Nanobody variants against the acyl-coenzyme A thioesterase THEM4

The target is THEM4 from Actinomycetota, possibly a single domain of the protein: MKVAADGTIPEHHPNCLGCGSQNPAGMGLRLRVDGDLLRGTITFDRRHEGAPGIVHGGAVATVLDDSLGSLLIVLGTPAVTANLNVSFRAPALLERPMQIEAWAVGRDGRKLHLHGRLLDNETVIAEAQALFLIVDVTHFESGGHALLPGWEDWSPASDPSPDA

The starting binder is a nanobody (VHH): QVQLVESGGGVVQPGRSLRLSCAASGFFFDLGLIGWYRQAPGKQRELVASIEALSGSTNYADSVKGRFTISRDNSKNTMYLQMNSLKPEDTAVYYCAKKDRTYSGTTKEYWGQGTQVTVSS

Here is the predicted structure of the unmutated complex.
Amino acid sequence: MKVAADGTIPEHHPNCLGCGSQNPAGMGLRLRVDGDLLRGTITFDRRHEGAPGIVHGGAVATVLDDSLGSLLIVLGTPAVTANLNVSFRAPALLERPMQIEAWAVGRDGRKLHLHGRLLDNETVIAEAQALFLIVDVTHFESGGHALLPGWEDWSPASDPSPDA
Amino acid sequence: QVQLVESGGGVVQPGRSLRLSCAASGFFFDLGLIGWYRQAPGKQRELVASIEALSGSTNYADSVKGRFTISRDNSKNTMYLQMNSLKPEDTAVYYCAKKDRTYSGTTKEYWGQGTQVTVSS
């Protein structure tokens, strides 16, 4: 899987709950690389409702988790969520275009420490601190399916090389 | 303990090349803003070259563009500066640096000790 030339990040899988274009329950998350972080816009609708007019906390958590997972595509590092700690700061309202930001905080061996937040204008709606564990790509065959096309070769964003 | 260690500096004649290396311990060059800075005597420290680690985007000072190349090898946790066509005005202490985004979204900086590059006849 590779970041597009314009910085956009491909969907993980067509049926992904966060970014999958083929999932009827999908949230349509789309992200791009913007300097040292990922940015995107998301607008929730009634499919994502919790309390009346308010986005379900699980939908917020899904978008945050998927945004952190999108960092793995850019880093070229297959990993799985080991811990996701979501703090809800304000109500997420339906039908409001909101911003998502995600960045890597650090790496220690197989451990990736990632942070994400959801914003409505300048107001922080929710934040996630997460631990991801780097794994071999064959981990994703644990569900009894072959690797998706393009998952065999995770490549980071290109850097200039002396021999390129 | 987080550490950056530069190597590869020295004294060379104008027109020659040097390759600087920066080895990291306690963190990785696949994250943050990584780069080389230099400080000549009596001058302020200035950017030479940088990589936005996430995007791979590079930035070069005008004075070195076309002569210097920044690169990294994440498997060796090492950043490089290839310096070609060296000039006397490239004489400086060269520092590698890493600037990370914290949990709060602010920036934390890590700097090496520096390596001297002297370009003279």

The site spans several structural elements of the target. A loop carries G35 and the acidic D36, with L37 starting the next strand, and a helix supplies the hydrophobic L71, V74 and L75. One strand runs through W103, A104, V105, G106 and the basic R107, while others contribute H113, H115 and Q129. Near the C-terminus is a loop from D159 to P162.

All structures and binding outcomes here are computed predictions, with none measured experimentally. Residues are numbered sequentially along each chain, without an antibody numbering scheme. Mutations always refer to the binder, and each trial is made on and compared with the parent sequence, the best design up to that point. The first parent sequence is the starting nanobody, which cannot be placed reliably on the target.

Trial 1. F28T in CDR1 and T107I in CDR3 are together predicted to improve binding, and both are carried forward. Neither new residue makes a consistent contact with the target, and there is no reliable earlier pose for comparison. The contacts therefore do not explain the gain, and it cannot be assigned to either mutation.

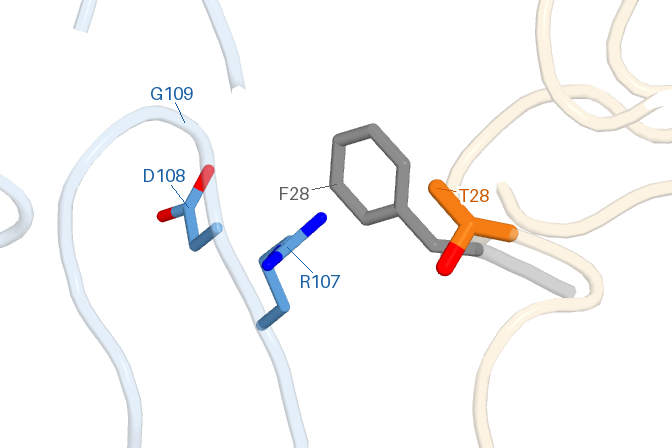
F28T is shown near target R107, D108 and G109, with the old side chain in gray, the new one in orange and the target residues in blue. These views use one predicted model apiece and draw its polar contacts as dashes; a bond that most other predictions lack is treated as absent in the text.

Trial 2. E52L in CDR2 leaves predicted binding about the same, so the parent sequence stays. The glutamate lies against target G35 and hydrogen-bonds to the backbone of target D36, but it also brings a negative charge close to that aspartate. Leucine rests against both residues, with neither the charge nor the hydrogen bond. Relief of the repulsion may roughly cancel the loss of the bond.

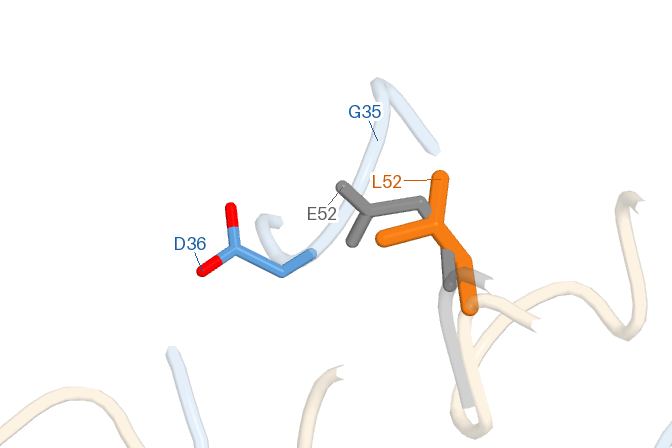
E52L is shown beside target G35 and D36.

Trial 3. With E52Q in CDR2 and R101W in CDR3, predicted binding is much weaker. In the parent sequence, R101 forms a salt bridge with target D36 and lies against target L37 and W103. Arginine suits such a mixed surface because its charged, flat tip sits on a long aliphatic stem. Tryptophan offers bulk without charge, which looks more disruptive than the conservative change at position 52. However, the variant has no reliable pose and the two effects cannot be separated.

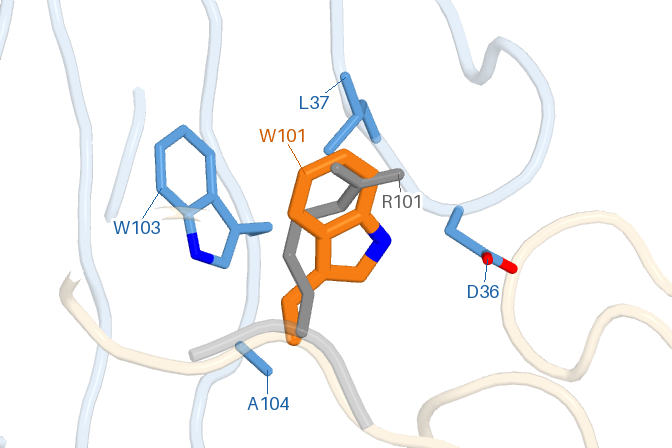
R101W is shown with target D36, L37, W103 and A104.

Trial 4. Y103L in CDR3 ranks lower than the parent sequence. The binder's tyrosine sits against target V105, H115 and Q129, and its backbone hydrogen-bonds to H115. With leucine, the nanobody can no longer be placed with confidence. Hydrophobicity alone seems insufficient here, perhaps because a branched side chain cannot cover the strand surface as a flat ring does.

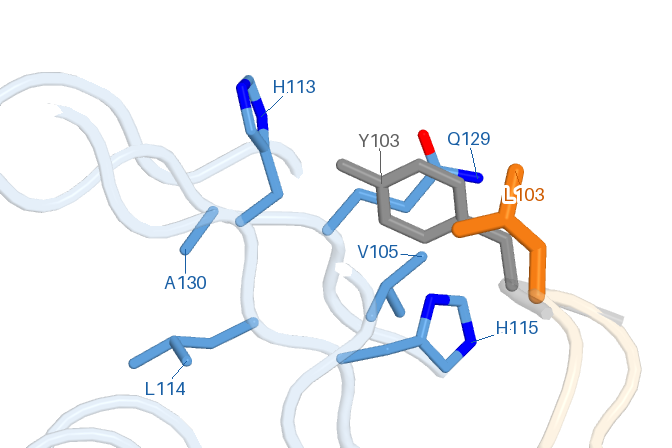
Y103L is shown among target V105, H113, H115 and Q129.

Trial 5. The combination of E52A, L54R and R101P is predicted to impair binding severely, and its binding mode is uncertain. In the parent sequence, L54 of CDR2 contacts target D36 and the hydrophobic group of L37, L71, V74 and L75, an unpromising place to bury an arginine. Proline at 101 cannot form the salt bridge to target D36 and may distort CDR3, while alanine removes most of the side chain at 52. Any of these could contribute.

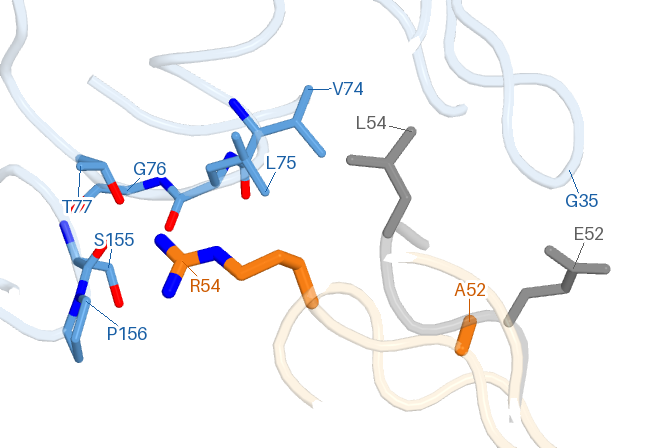
L54R and E52A are laid onto the parent sequence's pose, near target G35, V74 and L75.

Trial 6. R101K with Y103R ranks far lower, and no dependable pose emerges. Lysine keeps the charge that pairs with target D36, but lacks the flat guanidinium group that may help arginine fit beside target W103. Arginine at binder position 103 replaces the ring that lay on target V105, H115 and Q129. Since losing that ring was already costly in trial 4, this result does not establish whether lysine alone would be tolerated.

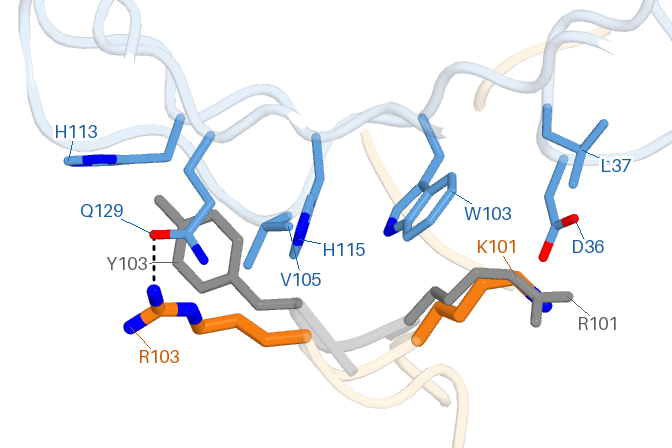
Y103R and R101K are shown with target D36, L37, W103, V105, H115 and Q129.

Trial 7. E52Y gives stronger predicted binding and enters the parent sequence. Tyrosine lies against target G35 and D36, giving up the glutamate's hydrogen bond along with its unfavorable charge. Leucine did the same without a gain, so removing the charge is probably only part of the explanation. A broad ring may fit better over the backbone exposed at a glycine. Binder T58 and T69 also pick up contacts with target P160 and P162, respectively, which could help.

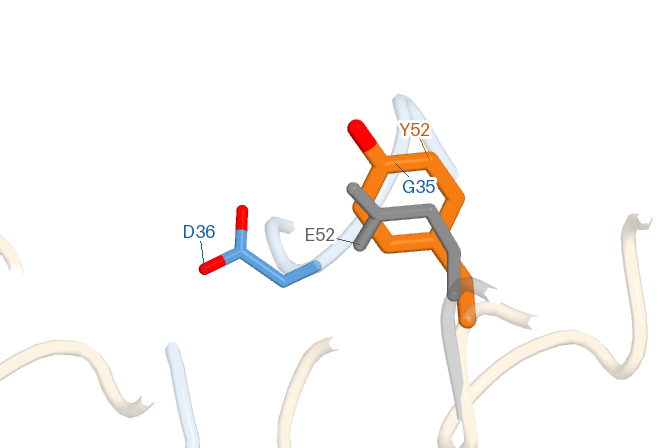
E52Y is shown next to target G35 and D36.

Trial 8. Y52H, L54N and R101I together make predicted binding much weaker, leaving the nanobody without a well-defined position. Histidine offers a smaller ring to target G35 and D36. Asparagine puts a polar amide where leucine met target L71, V74 and L75, and isoleucine cannot replace arginine's salt bridge. All three original residues touch target D36, so the loss may reflect combined damage around that loop.

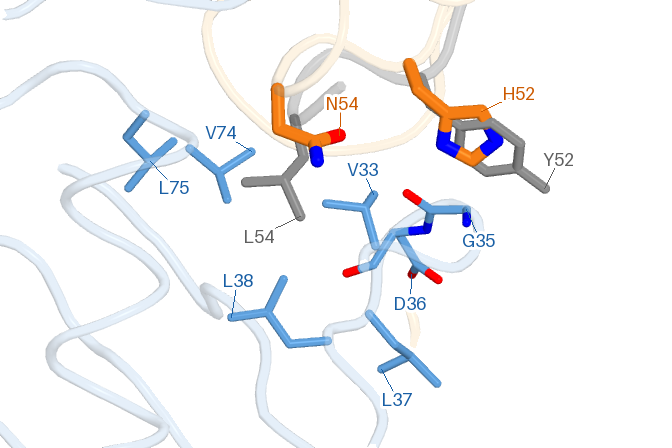
L54N and Y52H are overlaid on the parent sequence's pose, with target G35, D36, L37, V74 and L75.

Trial 9. L31F in CDR1, with T106S and E109D in CDR3, ranks higher, and all three mutations are kept. Leucine at 31 touched target A104 and G106, and phenylalanine adds the intervening V105. Binder positions 106 and 109 make no persistent target contact before or after. Wider coverage of the strand is a plausible source of the gain, though this trial does not isolate it. Elsewhere, binder L54 exchanges target L71 for L37, and binder T69 loses its contact with target P162.

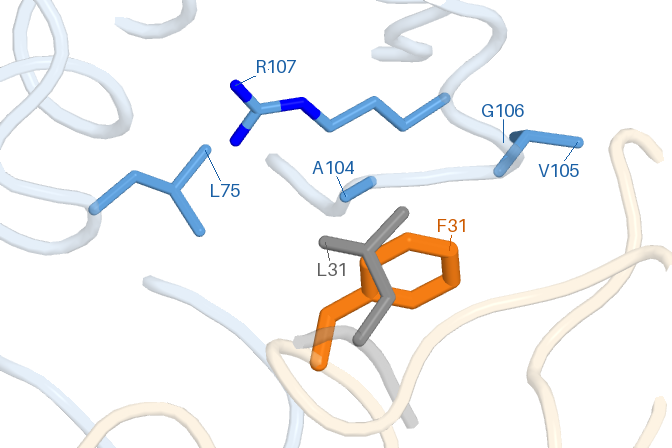
L31F is shown with target L75 and the strand from A104 to R107.

Trial 10. G32N in CDR1 plus Y52R is predicted to impair binding greatly. An arginine near target D36 might seem attractive, but R52 contacts only target G35 and forms no salt bridge. Asparagine at 32 only grazes target D36, as glycine did. The CDR1 contacts also shift: binder D30 loses its salt bridge to target R107, binder F31 leaves target V105 and G106 and meets L75, and binder F29 moves onto target G106 and R107. Replacing the glycine may reshape the loop, although the loss of the ring at 52 could matter as well.

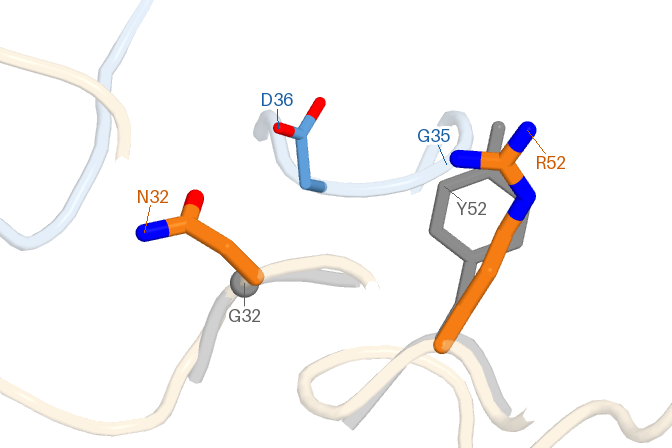
Y52R and G32N are shown near target G35 and D36.

Trial 11. R101L on its own ranks far below the parent sequence. The salt bridge to target D36 and the packing against target L37 and W103 all disappear, and leucine only brushes target D36 and A104. This isolates position 101 as important to the prediction, probably through both charge and reach. It also fits the large losses in every earlier combination that replaced this arginine.

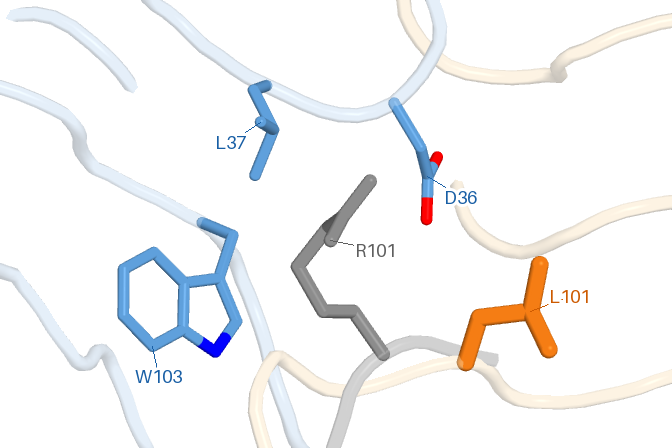
R101L is shown with target D36, L37 and W103.

Trial 12. With Y103F, predicted binding is essentially unchanged, and the parent sequence retains tyrosine. Phenylalanine preserves the contacts with target V105, H115 and Q129, as well as the backbone hydrogen bond to H115. Set beside the leucine result, this suggests that the aromatic ring does the work and the hydroxyl is dispensable.

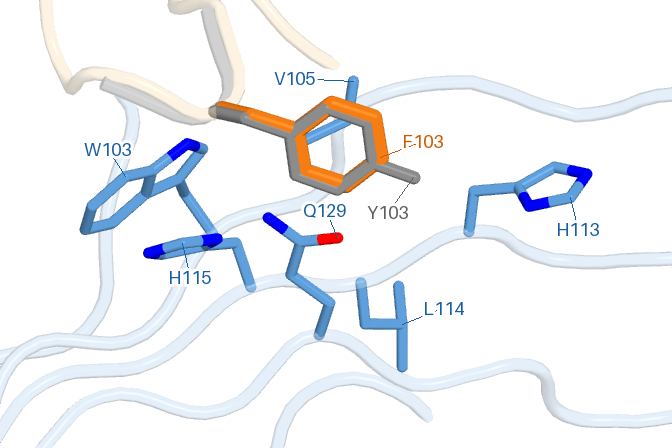
Y103F is shown among target W103, V105, H113, H115 and Q129.

Trial 13. F31I weakens predicted binding. Isoleucine keeps target A104 and G106 and reaches R107, but loses V105. New contacts elsewhere, binder L54 with target L71 and a hydrogen bond from binder Y103 to target H113, evidently do not compensate. Both leucine and isoleucine at position 31 miss target V105, supporting the idea that a ring fits this strand better.

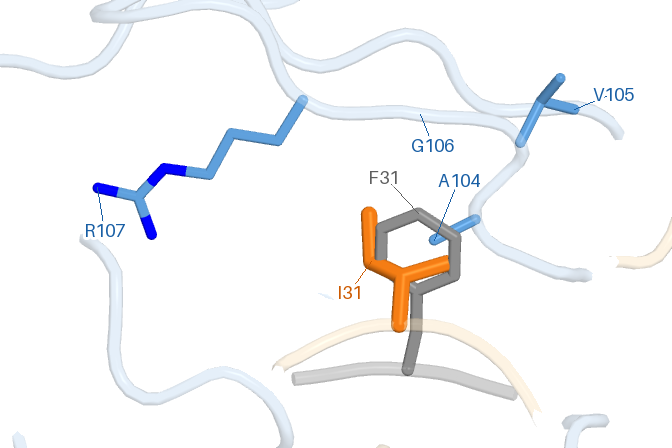
F31I is shown along target A104, V105, G106 and R107.

Trial 14. The CDR2 pair Y52W and G56K ranks lower. Tryptophan contacts target G35 and D36 just as tyrosine does, and lysine rests against target A157, whereas glycine had only a marginal contact with target D159. These contacts offer no clear explanation. The larger ring might fit less well, or CDR2 might need glycine's backbone freedom.

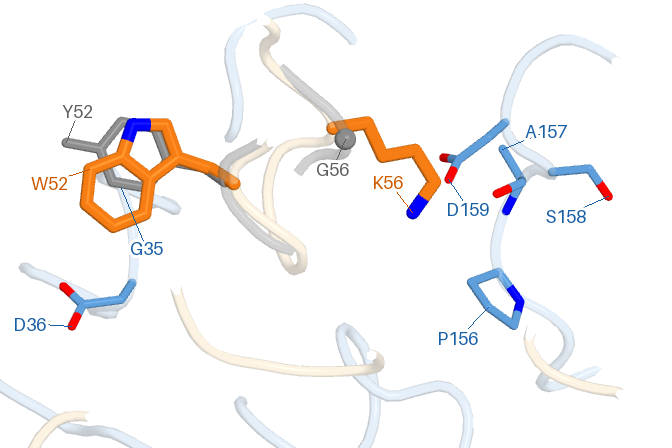
Y52W and G56K are shown with target G35, D36 and the segment from P156 to D159.

Trial 15. When G32K, L54V and Y103H are combined, predicted binding is far weaker and the modelled pose becomes unreliable. Lysine adds a long side chain where glycine only skimmed target D36. Valine has less reach than the leucine that met target L37, V74 and L75, and histidine presents a smaller, more polar ring to target V105, H115 and Q129. Each is a plausible liability, but their shares are unknown.

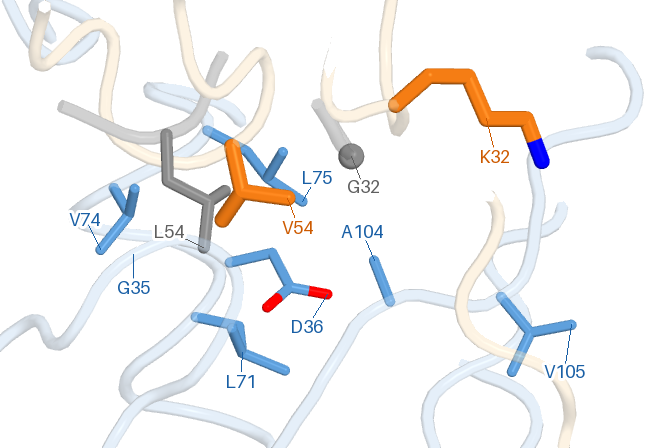
L54V and G32K are shown with target G35, D36, L71, V74, L75, A104 and V105.

Trial 16. The variant with F31M, G32K and Y52H ranks much lower, with no trustworthy placement on the target. Methionine removes the ring that covered target A104 to G106, and histidine shrinks the one against target G35 and D36. Every variant that replaces binder G32 has fared much worse, but always with other mutations present, so a need for glycine there remains an inference.

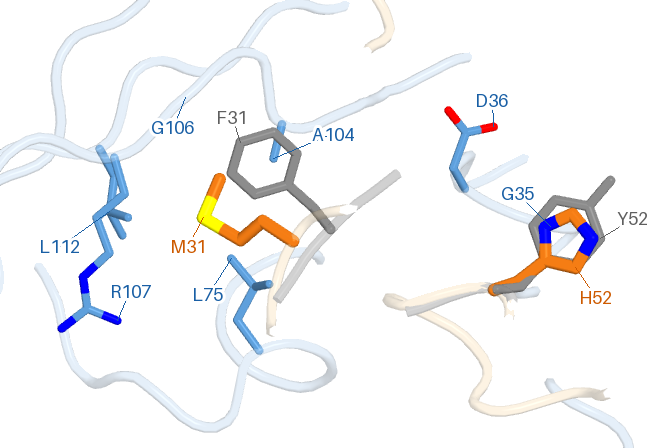
F31M and Y52H are shown near target G35, D36, L75, A104, G106 and R107.

Trial 17. T28R in CDR1 is predicted to impair binding, and threonine stays. The threonine scarcely reaches target R107, whereas arginine lies against it and brings two positive charges together. Repulsion probably outweighs the added packing.

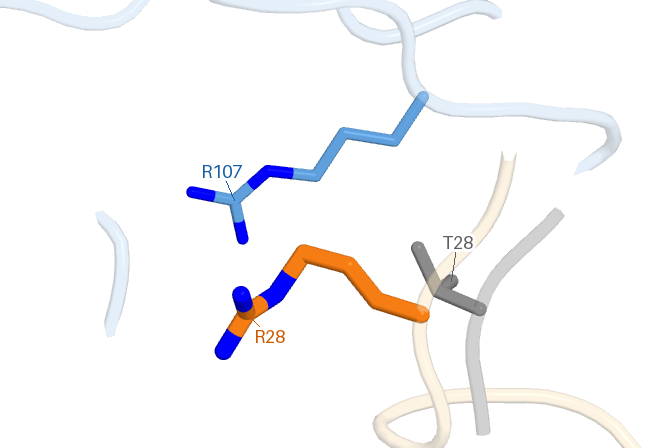
T28R is shown beside target R107.

The best design overall is the variant from trial 9, which carries F28T, L31F, E52Y, T106S, T107I and E109D. It ranks far higher than the starting nanobody and has a confidently predicted interface.

Its sequence is: QVQLVESGGGVVQPGRSLRLSCAASGFTFDFGLIGWYRQAPGKQRELVASIYALSGSTNYADSVKGRFTISRDNSKNTMYLQMNSLKPEDTAVYYCAKKDRTYSGSIKDYWGQGTQVTVSS

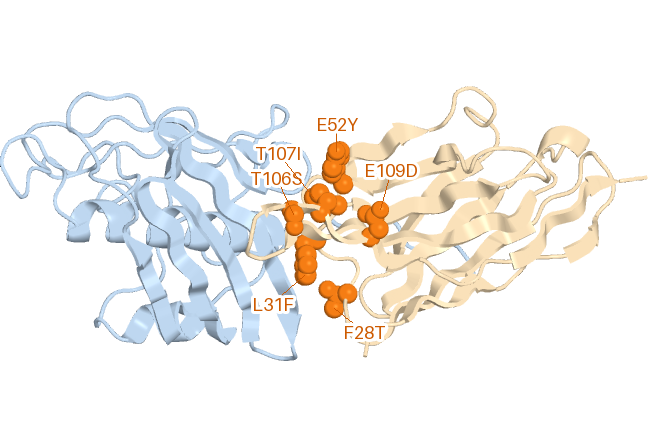
The whole final complex is shown with the target in pale blue, the binder in pale orange and the side chains that differ from the start as orange spheres.

Against this target, the predictions favor a binder that surrounds the D36 loop with complementary side chains. Arginine at binder position 101 has the clearest support, pairing with target D36 while lying against target L37 and W103. At binder position 52, tyrosine covers target G35 and D36 and is preferred to glutamate, whereas leucine brings no gain. Binder L54 links this region to the hydrophobic target residues V74 and L75 and seems worth keeping, though it was only replaced in combinations.

Along the target's strands, the predictions favor aromatic rings: phenylalanine at binder position 31 over target A104 to G106, and tyrosine or phenylalanine at binder position 103 against target V105, H115 and Q129. The modelled interface also includes backbone hydrogen bonds from binder T102 to target W103 and from binder Y103 to target H115. Salt bridges join binder D30 to target R107 and the binder's framework R72 to target D159, although neither binder residue was mutated.

The predictions argue against replacing binder R101 or the rings at 31 and 103 with aliphatic residues, and against a positive charge at binder position 28, beside target R107. More tentatively, they discourage polar or shorter residues at binder position 54 and side chains in place of the binder's glycines at 32 and 56.